Researcher: The target's only cysteine lies in a loop near its C-terminus, within the site an antibody Fv is meant to cover. The target is a cupin domain from Paraburkholderia.

Target sequence: MIQMIDIGAVAGDTPEGYSNKVLTSVNDHDVHLSVMDAPFFWHFHPDSDETFFVVEGALTIEFEDGSIDLQAGQLLTVPAGTRHRTRPVGARSVNLTVEKKDATTVQCDAPPHRTARLD

Starting Fv: VH: EVQLVESGPALVKPTQTLTLTCSFSGFSLSTSKVAVSWIRQPPGKALEWLALIAIKEYSDYITYSSSLKTRLTISKDTSKSQVVLTMTNMDPVDTATYYCARNSEENPWLIFNLALWGRGTLVTVSS VL: QPVLTQPPSASGTPGQRVTISCSGSSSNLDGYLVSWYQQVPGTAPKLLIYGNDQRPSGVPDRFSGSKSATSASLAISGLQSEDEADYYCAAVVLNDTVELVFGGGTKLTVL

Predicted complex (target, then binder):
Amino acid sequence: MIQMIDIGAVAGDTPEGYSNKVLTSVNDHDVHLSVMDAPFFWHFHPDSDETFFVVEGALTIEFEDGSIDLQAGQLLTVPAGTRHRTRPVGARSVNLTVEKKDATTVQCDAPPHRTARLD
Amino acid sequence: EVQLVESGPALVKPTQTLTLTCSFSGFSLSTSKVAVSWIRQPPGKALEWLALIAIKEYSDYITYSSSLKTRLTISKDTSKSQVVLTMTNMDPVDTATYYCARNSEENPWLIFNLALWGRGTLVTVSS
Amino acid sequence: QPVLTQPPSASGTPGQRVTISCSGSSSNLDGYLVSWYQQVPGTAPKLLIYGNDQRPSGVPDRFSGSKSATSASLAISGLQSEDEADYYCAAVVLNDTVELVFGGGTKLTVL
Repeated sequence: MIQMIDIGAVAGDTPEGYSNKVLTSVNDHDVHLSVMDAPFFWHFHPDSDETFFVVEGALTIEFEDGSIDLQAGQLLTVPAGTRHRTRPVGARSVNLTVEKKDATTVQCDAPPHRTARLD
Repeated sequence: EVQLVESGPALVKPTQTLTLTCSFSGFSLSTSKVAVSWIRQPPGKALEWLALIAIKEYSDYITYSSSLKTRLTISKDTSKSQVVLTMTNMDPVDTATYYCARNSEENPWLIFNLALWGRGTLVTVSS
Repeated sequence: QPVLTQPPSASGTPGQRVTISCSGSSSNLDGYLVSWYQQVPGTAPKLLIYGNDQRPSGVPDRFSGSKSATSASLAISGLQSEDEADYYCAAVVLNDTVELVFGGGTKLTVL
């Protein structure tokens, strides 16, 4: 069935804290809605790239060698195997992510050395 | 009660293929949050991780020890609640106790944290 | 292949604090989480510490873990006779593939 999804409405119904749910699928990939009010843990996905698109607020993506801030309307693809962490810039961010169905998450540790931001 | 039980031959001749089965009770392999590893331990020696399968609804994630990957195959049979390890071209140095183990239910994203272990099965490789 | 190095043995008397080290190259501990396993002779290993310093339910708080960029430590305070076991550190590493690597193990003797 073809169905329009109002992201603002779905995000508005989200309880406090981190929320991640599948909104829709494209072939063997899922589009997730990610609503966050605190940092996520350091991790990587060995079997999938992950595209982030900020809908509301702003998102920092931290990497081993720096970080990038995404504003609403901006996107970035994190390649498979890349250690990263996400956090909202302010109190809250509403993001779409796109990745393979059932992408694997492997938790890792914060890197000991960090360099300048990647813009 | 949640349990893992290893089964397979106690004796294998050199060059033969070893097939080990990990049988589960007390939880479902159909959840996307179960990851199962195989580990071996030669008598009196250190633990060595062999392979992992993270069981998913859509596509499982599989990884192998880089030093043994050409000899290993891991697979699942959800209808039998089993995970199977195959290791080709066995040699006397492969004599070990073989364990299966799974990740924690509390932190399922930690797929390599071996929270629950089987009792192990001794496999001897000898002529 | 990443290598995790542990002392082959350690010892202490009841009530003491003992520390077991786990050393690696910069690539196998740097940015990766360390776990620790206890193996009482004749039994399967038991997860003792995960995420560098977290204890699973049922593990006494006299066991603690810590980690720096290339090394990790397991500390056992208030040493007891039942702590006599082999102890293994482990880390998840990403080189060509993701794999779990164990240290060589440390035999702890309680005197």

How does the Fv sit on it?

Modeller: All structures and outcomes here are computed predictions, untested by experiment. H: and L: mark the heavy and light chains, each numbered sequentially, and unprefixed residues are the target's. The site is made of loops. CDR-H2 meets Pro46, Asp47 and the stretch from Lys101 to Thr104, while CDR-H3 touches Phe41 and Gln107. CDR-L1 covers Cys108, its neighbours and Arg83, and CDR-L3 lies against Phe44. This design is the first template.

Researcher: What does H:Ser32His + H:Tyr61Leu + H:Trp109Met + L:Tyr32Arg do?

Modeller: Predicted affinity decreases sharply. No reliable pose emerges, so only the old contacts offer clues. Aromatic rings disappear from H:61 against Pro46, Asp47 and Thr104, from H:109 against Phe41, and from L:32 against Arg83, where arginine could also be repelled. H:Ser32 has no stable contact to lose.

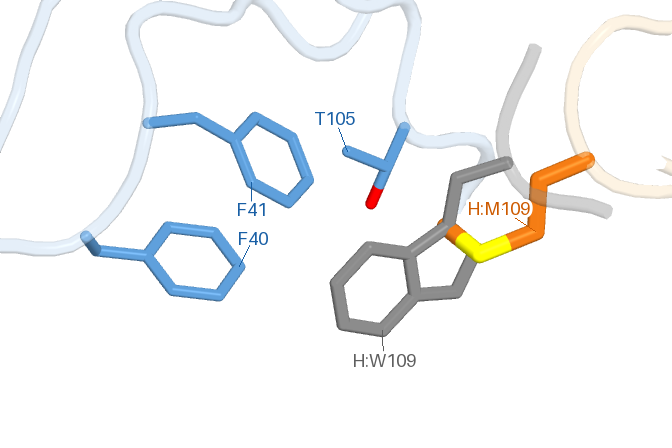
H:Trp109Met is shown near Phe40, Phe41 and Thr105, with the old side chain gray, the new one orange and target residues blue. In every panel, a dashed line is a polar contact in that particular model; some don't hold up in repeat predictions, and the text doesn't count them.

Researcher: And H:Glu57Ala + H:Tyr58Lys + H:Trp109Leu + L:Gly31Glu?

Modeller: Predicted binding is greatly reduced, again without a dependable pose. In the template, H:57 and H:58 hydrogen-bond to Asp102 through their backbones, as L:Gly31 does to Arg83 and Asp109. Glutamate there might sit poorly near Asp109, and H:109 again loses its ring, but the effects cannot be separated.

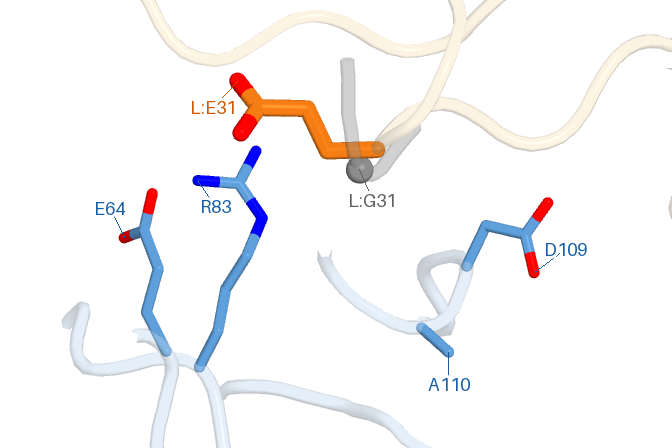
L:Gly31Glu is shown with Glu64, Arg83, Asp109 and Ala110.

Researcher: What about H:Tyr58Asp + L:Tyr32Asn?

Modeller: Predicted binding is essentially unchanged, and the template stays. H:58 gives up its packing on Lys101 and now only grazes Asp102, while L:32 swaps packing on Arg83 for a hydrogen bond. L:Val98 leaves Pro46, but H:Lys56 gains a salt bridge to Asp47 and CDR-H3 engages Val106 and the Gln107 backbone, which may compensate.

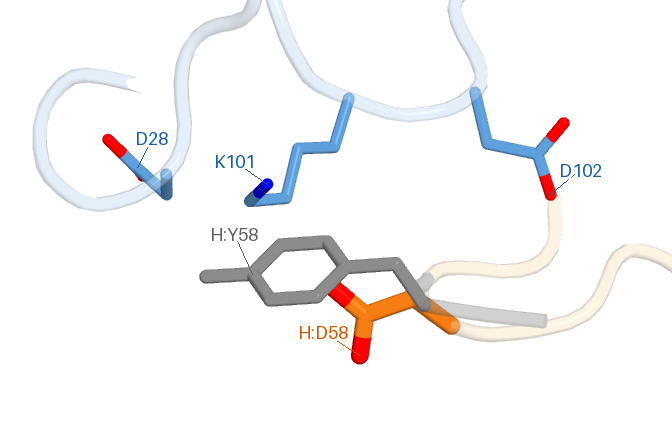
H:Tyr58Asp is shown with Asp28, Lys101 and Asp102.

Researcher: How does H:Tyr61Glu + H:Leu110Lys fare?

Modeller: It is predicted to destabilize the complex severely, leaving no trustworthy pose. Both substitutions put charges where side chains pack, H:Tyr61 on Pro46, Asp47 and Thr104, and H:Leu110 on Gln107. Glutamate beside Asp47 is a plausible source of repulsion.

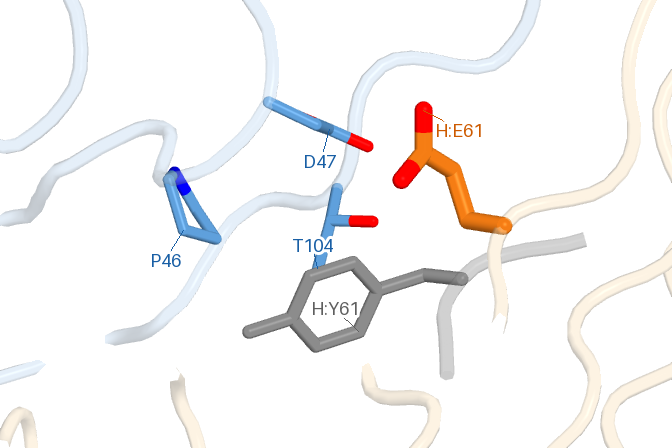
H:Tyr61Glu is shown with Pro46, Asp47 and Thr104.

Researcher: What happens with H:Leu110Asn + L:Leu94Asn?

Modeller: Predicted affinity increases, and this variant becomes the template. The contacts do not explain why: H:Asn110 in CDR-H3 hardly reaches Gln107, and L:Asn94 in CDR-L3 keeps Phe44 but loses the packing on Gly81. Small amides may suit these partly polar surroundings better than leucines.

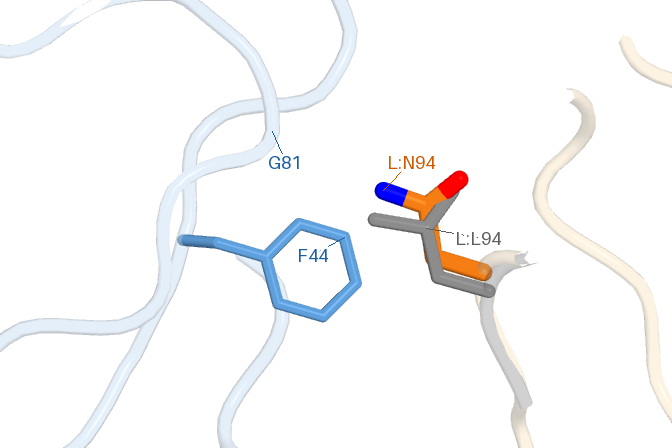
L:Leu94Asn is shown with Phe44 and Gly81.

Researcher: Within CDR-H2, what of H:Glu57Arg + H:Tyr58Met + H:Ser59Phe?

Modeller: It is expected to reduce affinity substantially. H:Arg57 loses the backbone hydrogen bond to Asp102. H:Met58 keeps its own and still packs on Lys101, but no longer on Asp28 or Asp102. H:Phe59 now reaches Asp28, apparently too little to offset a looser hold on Asp102.

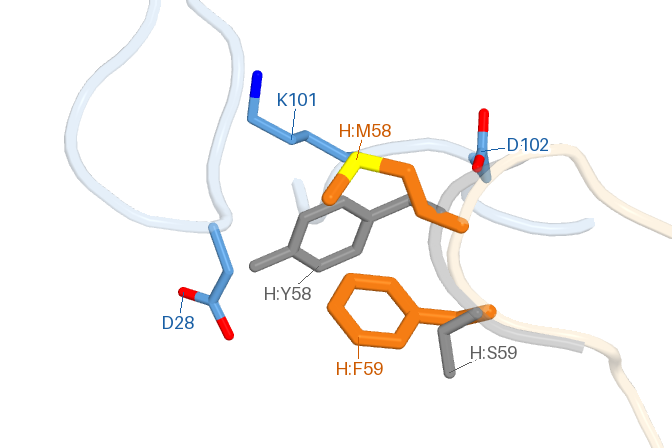
H:Tyr58Met and H:Ser59Phe are shown with Asp28, Lys101 and Asp102.

Researcher: And H:Tyr58Ser + L:Asn95Thr?

Modeller: Predicted binding is reduced. H:Ser58 retains the backbone bond to Asp102 and adds a hydrogen bond to the Lys101 backbone, but the ring's packing on Asp28, Lys101 and Asp102 is gone. That may be the cost here, since L:95 has no lasting target contact in either form.

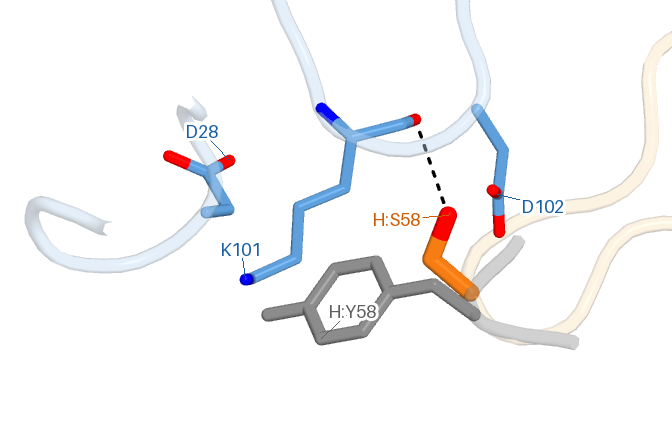
H:Tyr58Ser is shown with Asp28, Lys101 and Asp102.

Researcher: What does H:Ala54Leu + H:Trp109Tyr + H:Ile111Pro give?

Modeller: It is predicted to stabilize the complex and is adopted as the template. H:Leu54 in CDR-H2 reaches Thr104, which alanine does not. Where H:Trp109 and H:Ile111 only brush the target in the previous template, H:Tyr109 packs on Phe41 and Thr105 and pairs its backbone with that of Gln107, and H:Pro111 rests on Val106. Proline may help by stiffening CDR-H3, though no single substitution can be credited. H:Lys56 also gains a salt bridge to Asp47, and L:Asn94 a hydrogen bond to the Gly81 backbone.

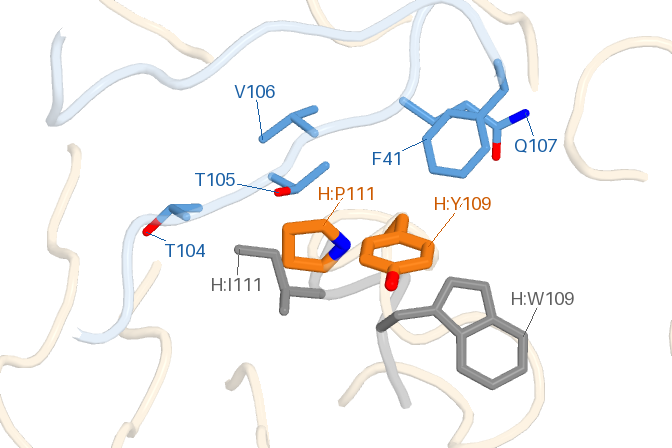
H:Trp109Tyr and H:Ile111Pro are shown with Phe41 and the stretch from Thr104 to Gln107.

Researcher: On the light chain, what about L:Leu33Gln + L:Asn94Ile + L:Val98Phe?

Modeller: Predicted affinity decreases markedly. L:Ile94 loses both Phe44 and the bond to Gly81, which its hydrocarbon side chain cannot make. L:Gln33 stays on Gln107 and Cys108, trading packing on Asp109 for a hydrogen bond. L:Phe98 spreads from Phe44 onto Pro46 and Gly81, possibly crowding out L:94.

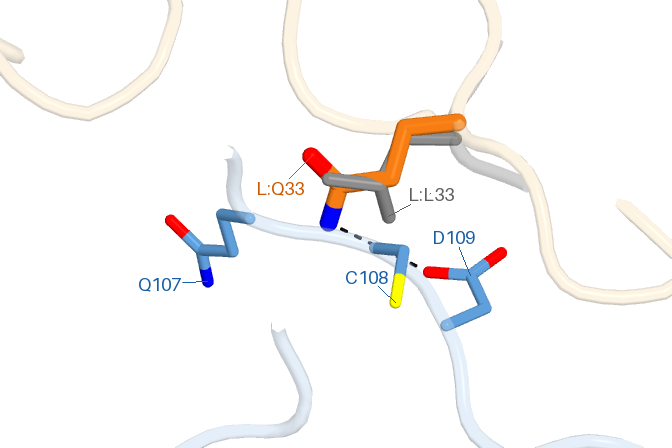
L:Leu33Gln is shown with Gln107, Cys108 and Asp109.

Researcher: And H:Glu57Ala + L:Asp30Phe + L:Leu33Trp + L:Asn94Leu?

Modeller: Predicted binding is strongly reduced. L:Phe30 loses the aspartate's packing on Pro112 and backbone bond to Arg83, and L:Leu94 packs on Gly81 instead of hydrogen-bonding. These losses may outweigh the hydrogen bond L:Trp33 adds to Asp109 and the new contact of L:Tyr32 with Phe44. H:Ala57 keeps the backbone bond to Asp102.

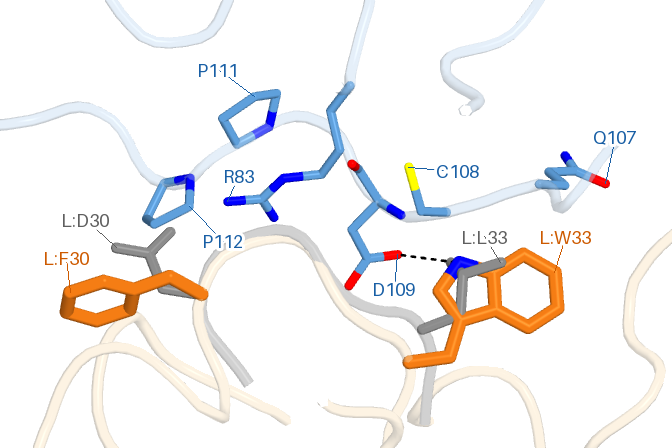
L:Leu33Trp and L:Asp30Phe are shown with Arg83, Gln107, Cys108, Asp109, Pro111 and Pro112.

Researcher: What is the outcome of H:Tyr58Ser + L:Gln54Glu + L:Asn95Thr?

Modeller: Predicted affinity holds about level, so the template is retained. H:Ser58 loses Lys101 but keeps both packing and backbone bonding with Asp102. Neither L:54 in CDR-L2 nor L:95 engages the target. The same serine and threonine fare worse on an earlier template, so the value of the H:58 ring seems to depend on context.

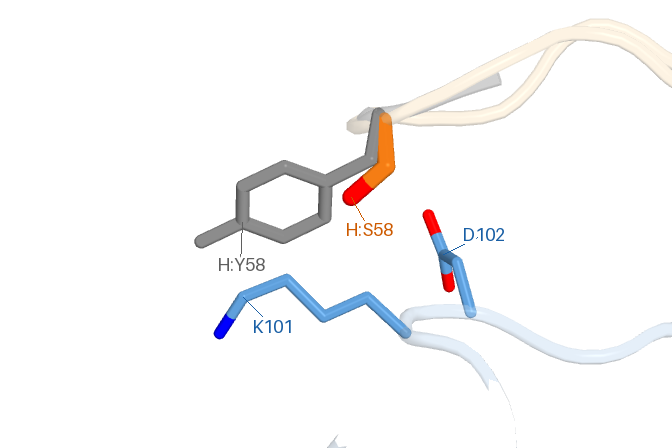
H:Tyr58Ser is shown with Lys101 and Asp102.

Researcher: How about H:Leu54Arg + H:Tyr61Ala + H:Tyr109Trp + L:Leu33Ile?

Modeller: A large decrease in affinity is predicted, and no credible pose is found. All four positions pack on the target in the template. Arginine at H:54 and alanine at H:61 could together strip the cover from Thr104, while the other two reshape the contacts around Gln107.

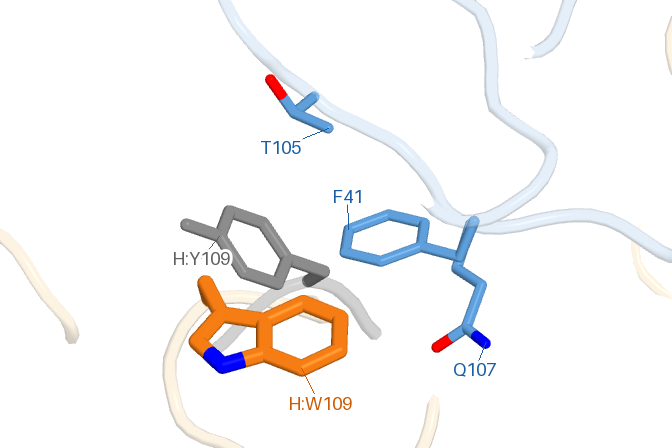
H:Tyr109Trp is shown with Phe41, Thr105 and Gln107, with the variant laid onto the template's pose.

Researcher: What does H:Glu57Lys + H:Asn110His + H:Asn113Asp + L:Thr97Val do?

Modeller: It is expected to enhance affinity and takes over as the template. H:Asn110 hydrogen-bonds to Gln107 in the previous template, and histidine keeps that bond while adding packing with its ring. H:Lys57 preserves the backbone bond to Asp102, and its positive charge may suit that acidic neighbour, although no salt bridge appears. H:113 and L:97 make no steady contact, so any effect of theirs is probably indirect.

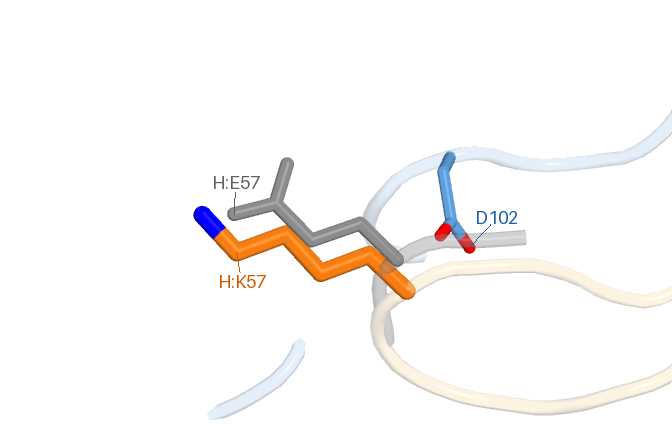
H:Glu57Lys is shown with Asp102.

Researcher: And H:Lys57Arg + H:Tyr58Ser + H:Tyr109Phe + L:Gly31Trp?

Modeller: Predicted affinity decreases. H:Arg57 again loses the backbone bond to Asp102, despite sharing lysine's charge, and H:Ser58 stops packing on that residue, though it still hydrogen-bonds to it. H:Phe109 reproduces the tyrosine's contacts. L:Trp31 keeps the Asp109 backbone bond, hydrogen-bonds to Glu64 and packs widely from Trp42 and Arg83 to Pro112, so added contact alone does not ensure a predicted gain.

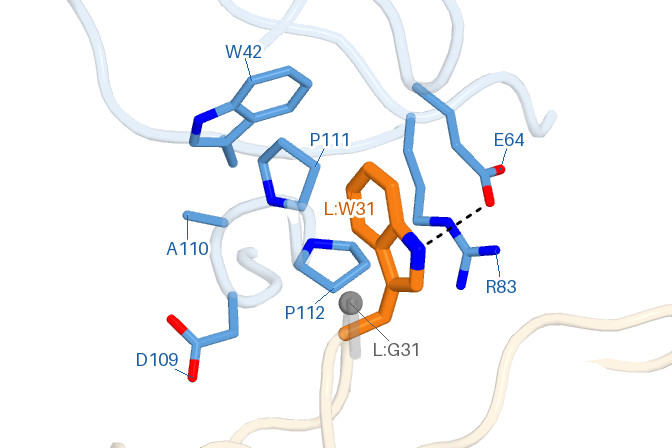
L:Gly31Trp is shown with Trp42, Glu64, Arg83 and the stretch from Asp109 to Pro112.

Researcher: What about L:Asp30Leu + L:Gly31Lys + L:Leu33Met + L:Asn94Asp?

Modeller: This variant is predicted to destabilize the complex. L:Leu30 and L:Met33 preserve the existing packing. L:Lys31 forms a salt bridge with Glu64 and contacts Arg83, but brings like charges together there. L:Asp94 makes a salt bridge to Arg83 while giving up Phe44 and Gly81, whose backbone carbonyl it cannot donate a hydrogen bond to. Those costs may exceed the gains.

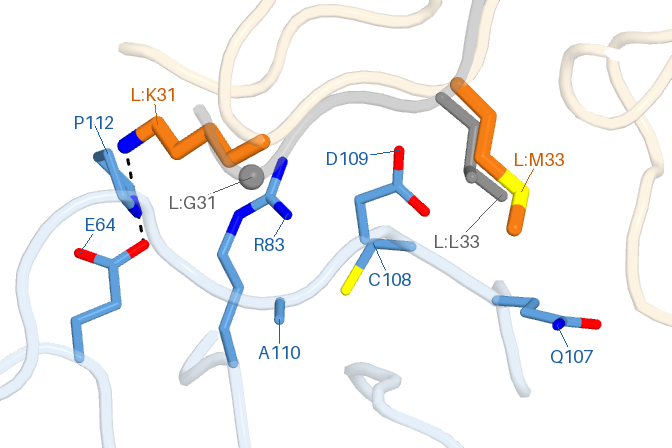
L:Gly31Lys and L:Leu33Met are shown with Glu64, Arg83, Gln107 to Ala110, and Pro112.

Researcher: How does H:Tyr58Pro + H:Tyr109Trp + H:His110Arg compare?

Modeller: Predicted binding is much reduced. The two CDR-H3 positions keep their contacts, which points toward CDR-H2. H:Pro58 has no backbone NH and loses Asp102, keeping only Lys101. H:Lys57 loses its bond to Asp102 too, and H:Lys56 its packing there and its hydrogen bond to Thr104. A new salt bridge from H:Lys33 to Asp102 and some packing on Thr104 seem poor compensation.

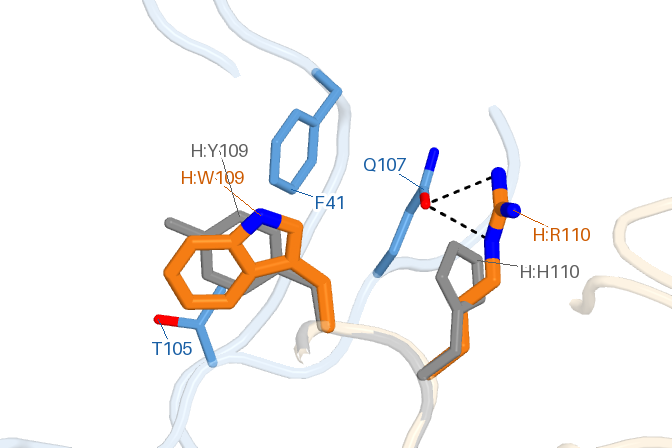
H:Tyr109Trp and H:His110Arg are shown with Phe41, Thr105 and Gln107.

Researcher: And H:Tyr61Ser + H:His110Thr + H:Pro111Tyr + L:Asn94Leu?

Modeller: It is expected to reduce affinity considerably. H:Ser61 loses the packing on Pro46 and Asp47, and H:Thr110 scarcely reaches Gln107. H:Tyr111 leaves Val106 for Thr104 and the Thr105 backbone, perhaps displacing H:Leu54, which loses Thr104. L:Leu94 retains Phe44 and L:Val98 gains Pro46, but the asparagine's hydrogen bonds to Gly81 and Arg83 vanish.

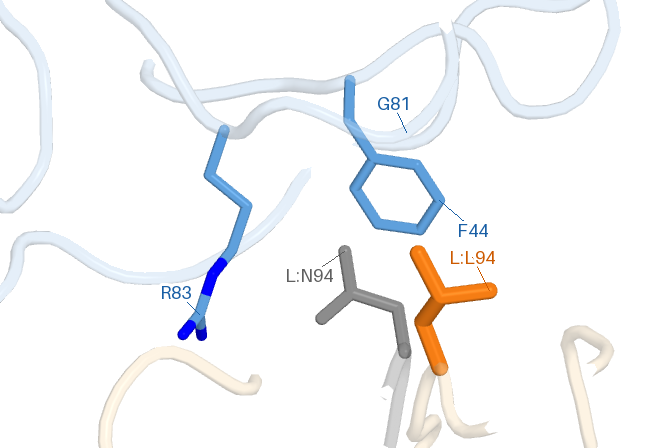
L:Asn94Leu is shown with Phe44, Gly81 and Arg83.

Researcher: Which design is best overall?

Modeller: The template carrying H:Ala54Leu + H:Glu57Lys + H:Trp109Tyr + H:Leu110His + H:Ile111Pro + H:Asn113Asp + L:Leu94Asn + L:Thr97Val. Its predicted binding is greatly improved over the start, and its interface is modelled with confidence.

Final Fv: VH: EVQLVESGPALVKPTQTLTLTCSFSGFSLSTSKVAVSWIRQPPGKALEWLALILIKKYSDYITYSSSLKTRLTISKDTSKSQVVLTMTNMDPVDTATYYCARNSEENPYHPFDLALWGRGTLVTVSS VL: QPVLTQPPSASGTPGQRVTISCSGSSSNLDGYLVSWYQQVPGTAPKLLIYGNDQRPSGVPDRFSGSKSATSASLAISGLQSEDEADYYCAAVVNNDVVELVFGGGTKLTVL

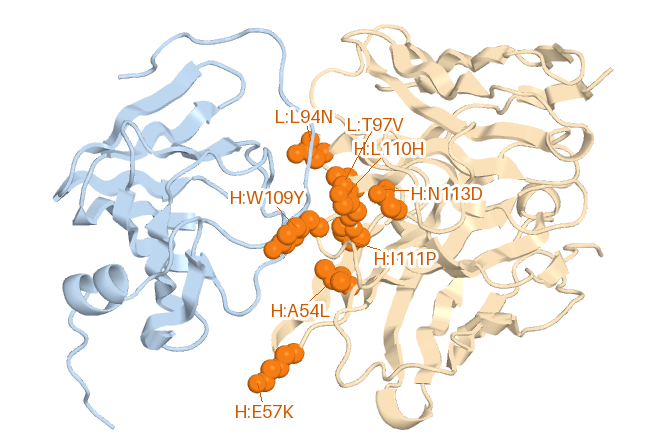
The whole final complex is shown with the target pale blue, the binder pale orange and side chains that differ from the start as orange spheres.

Researcher: What does this target want from a binder?

Modeller: The predictions favor close tracking of the loop from Lys101 to Pro112, with backbone hydrogen bonds from H:57 and H:58 to Asp102, H:109 to Gln107 and L:31 to Asp109. Lysines at H:56 and framework position L:67 meet Asp47 and Asp109, and L:Asn52 also bonds to Asp109. Favored packing comes from tyrosines at H:61 on Pro46 and H:109 on Phe41, leucines at H:54 on Thr104 and L:33 over Cys108, and proline at H:111 on Val106. Polar side chains that both pack and hydrogen-bond suit H:110 (histidine) and L:94 (asparagine).

The predictions disfavor replacing H:Tyr61, L:Gly31, L:Leu33 or L:Asn94, and placing arginine at H:57 or proline at H:58, although H:58 can sometimes be small. Every variant combines substitutions, so these preferences are inferences rather than isolated effects.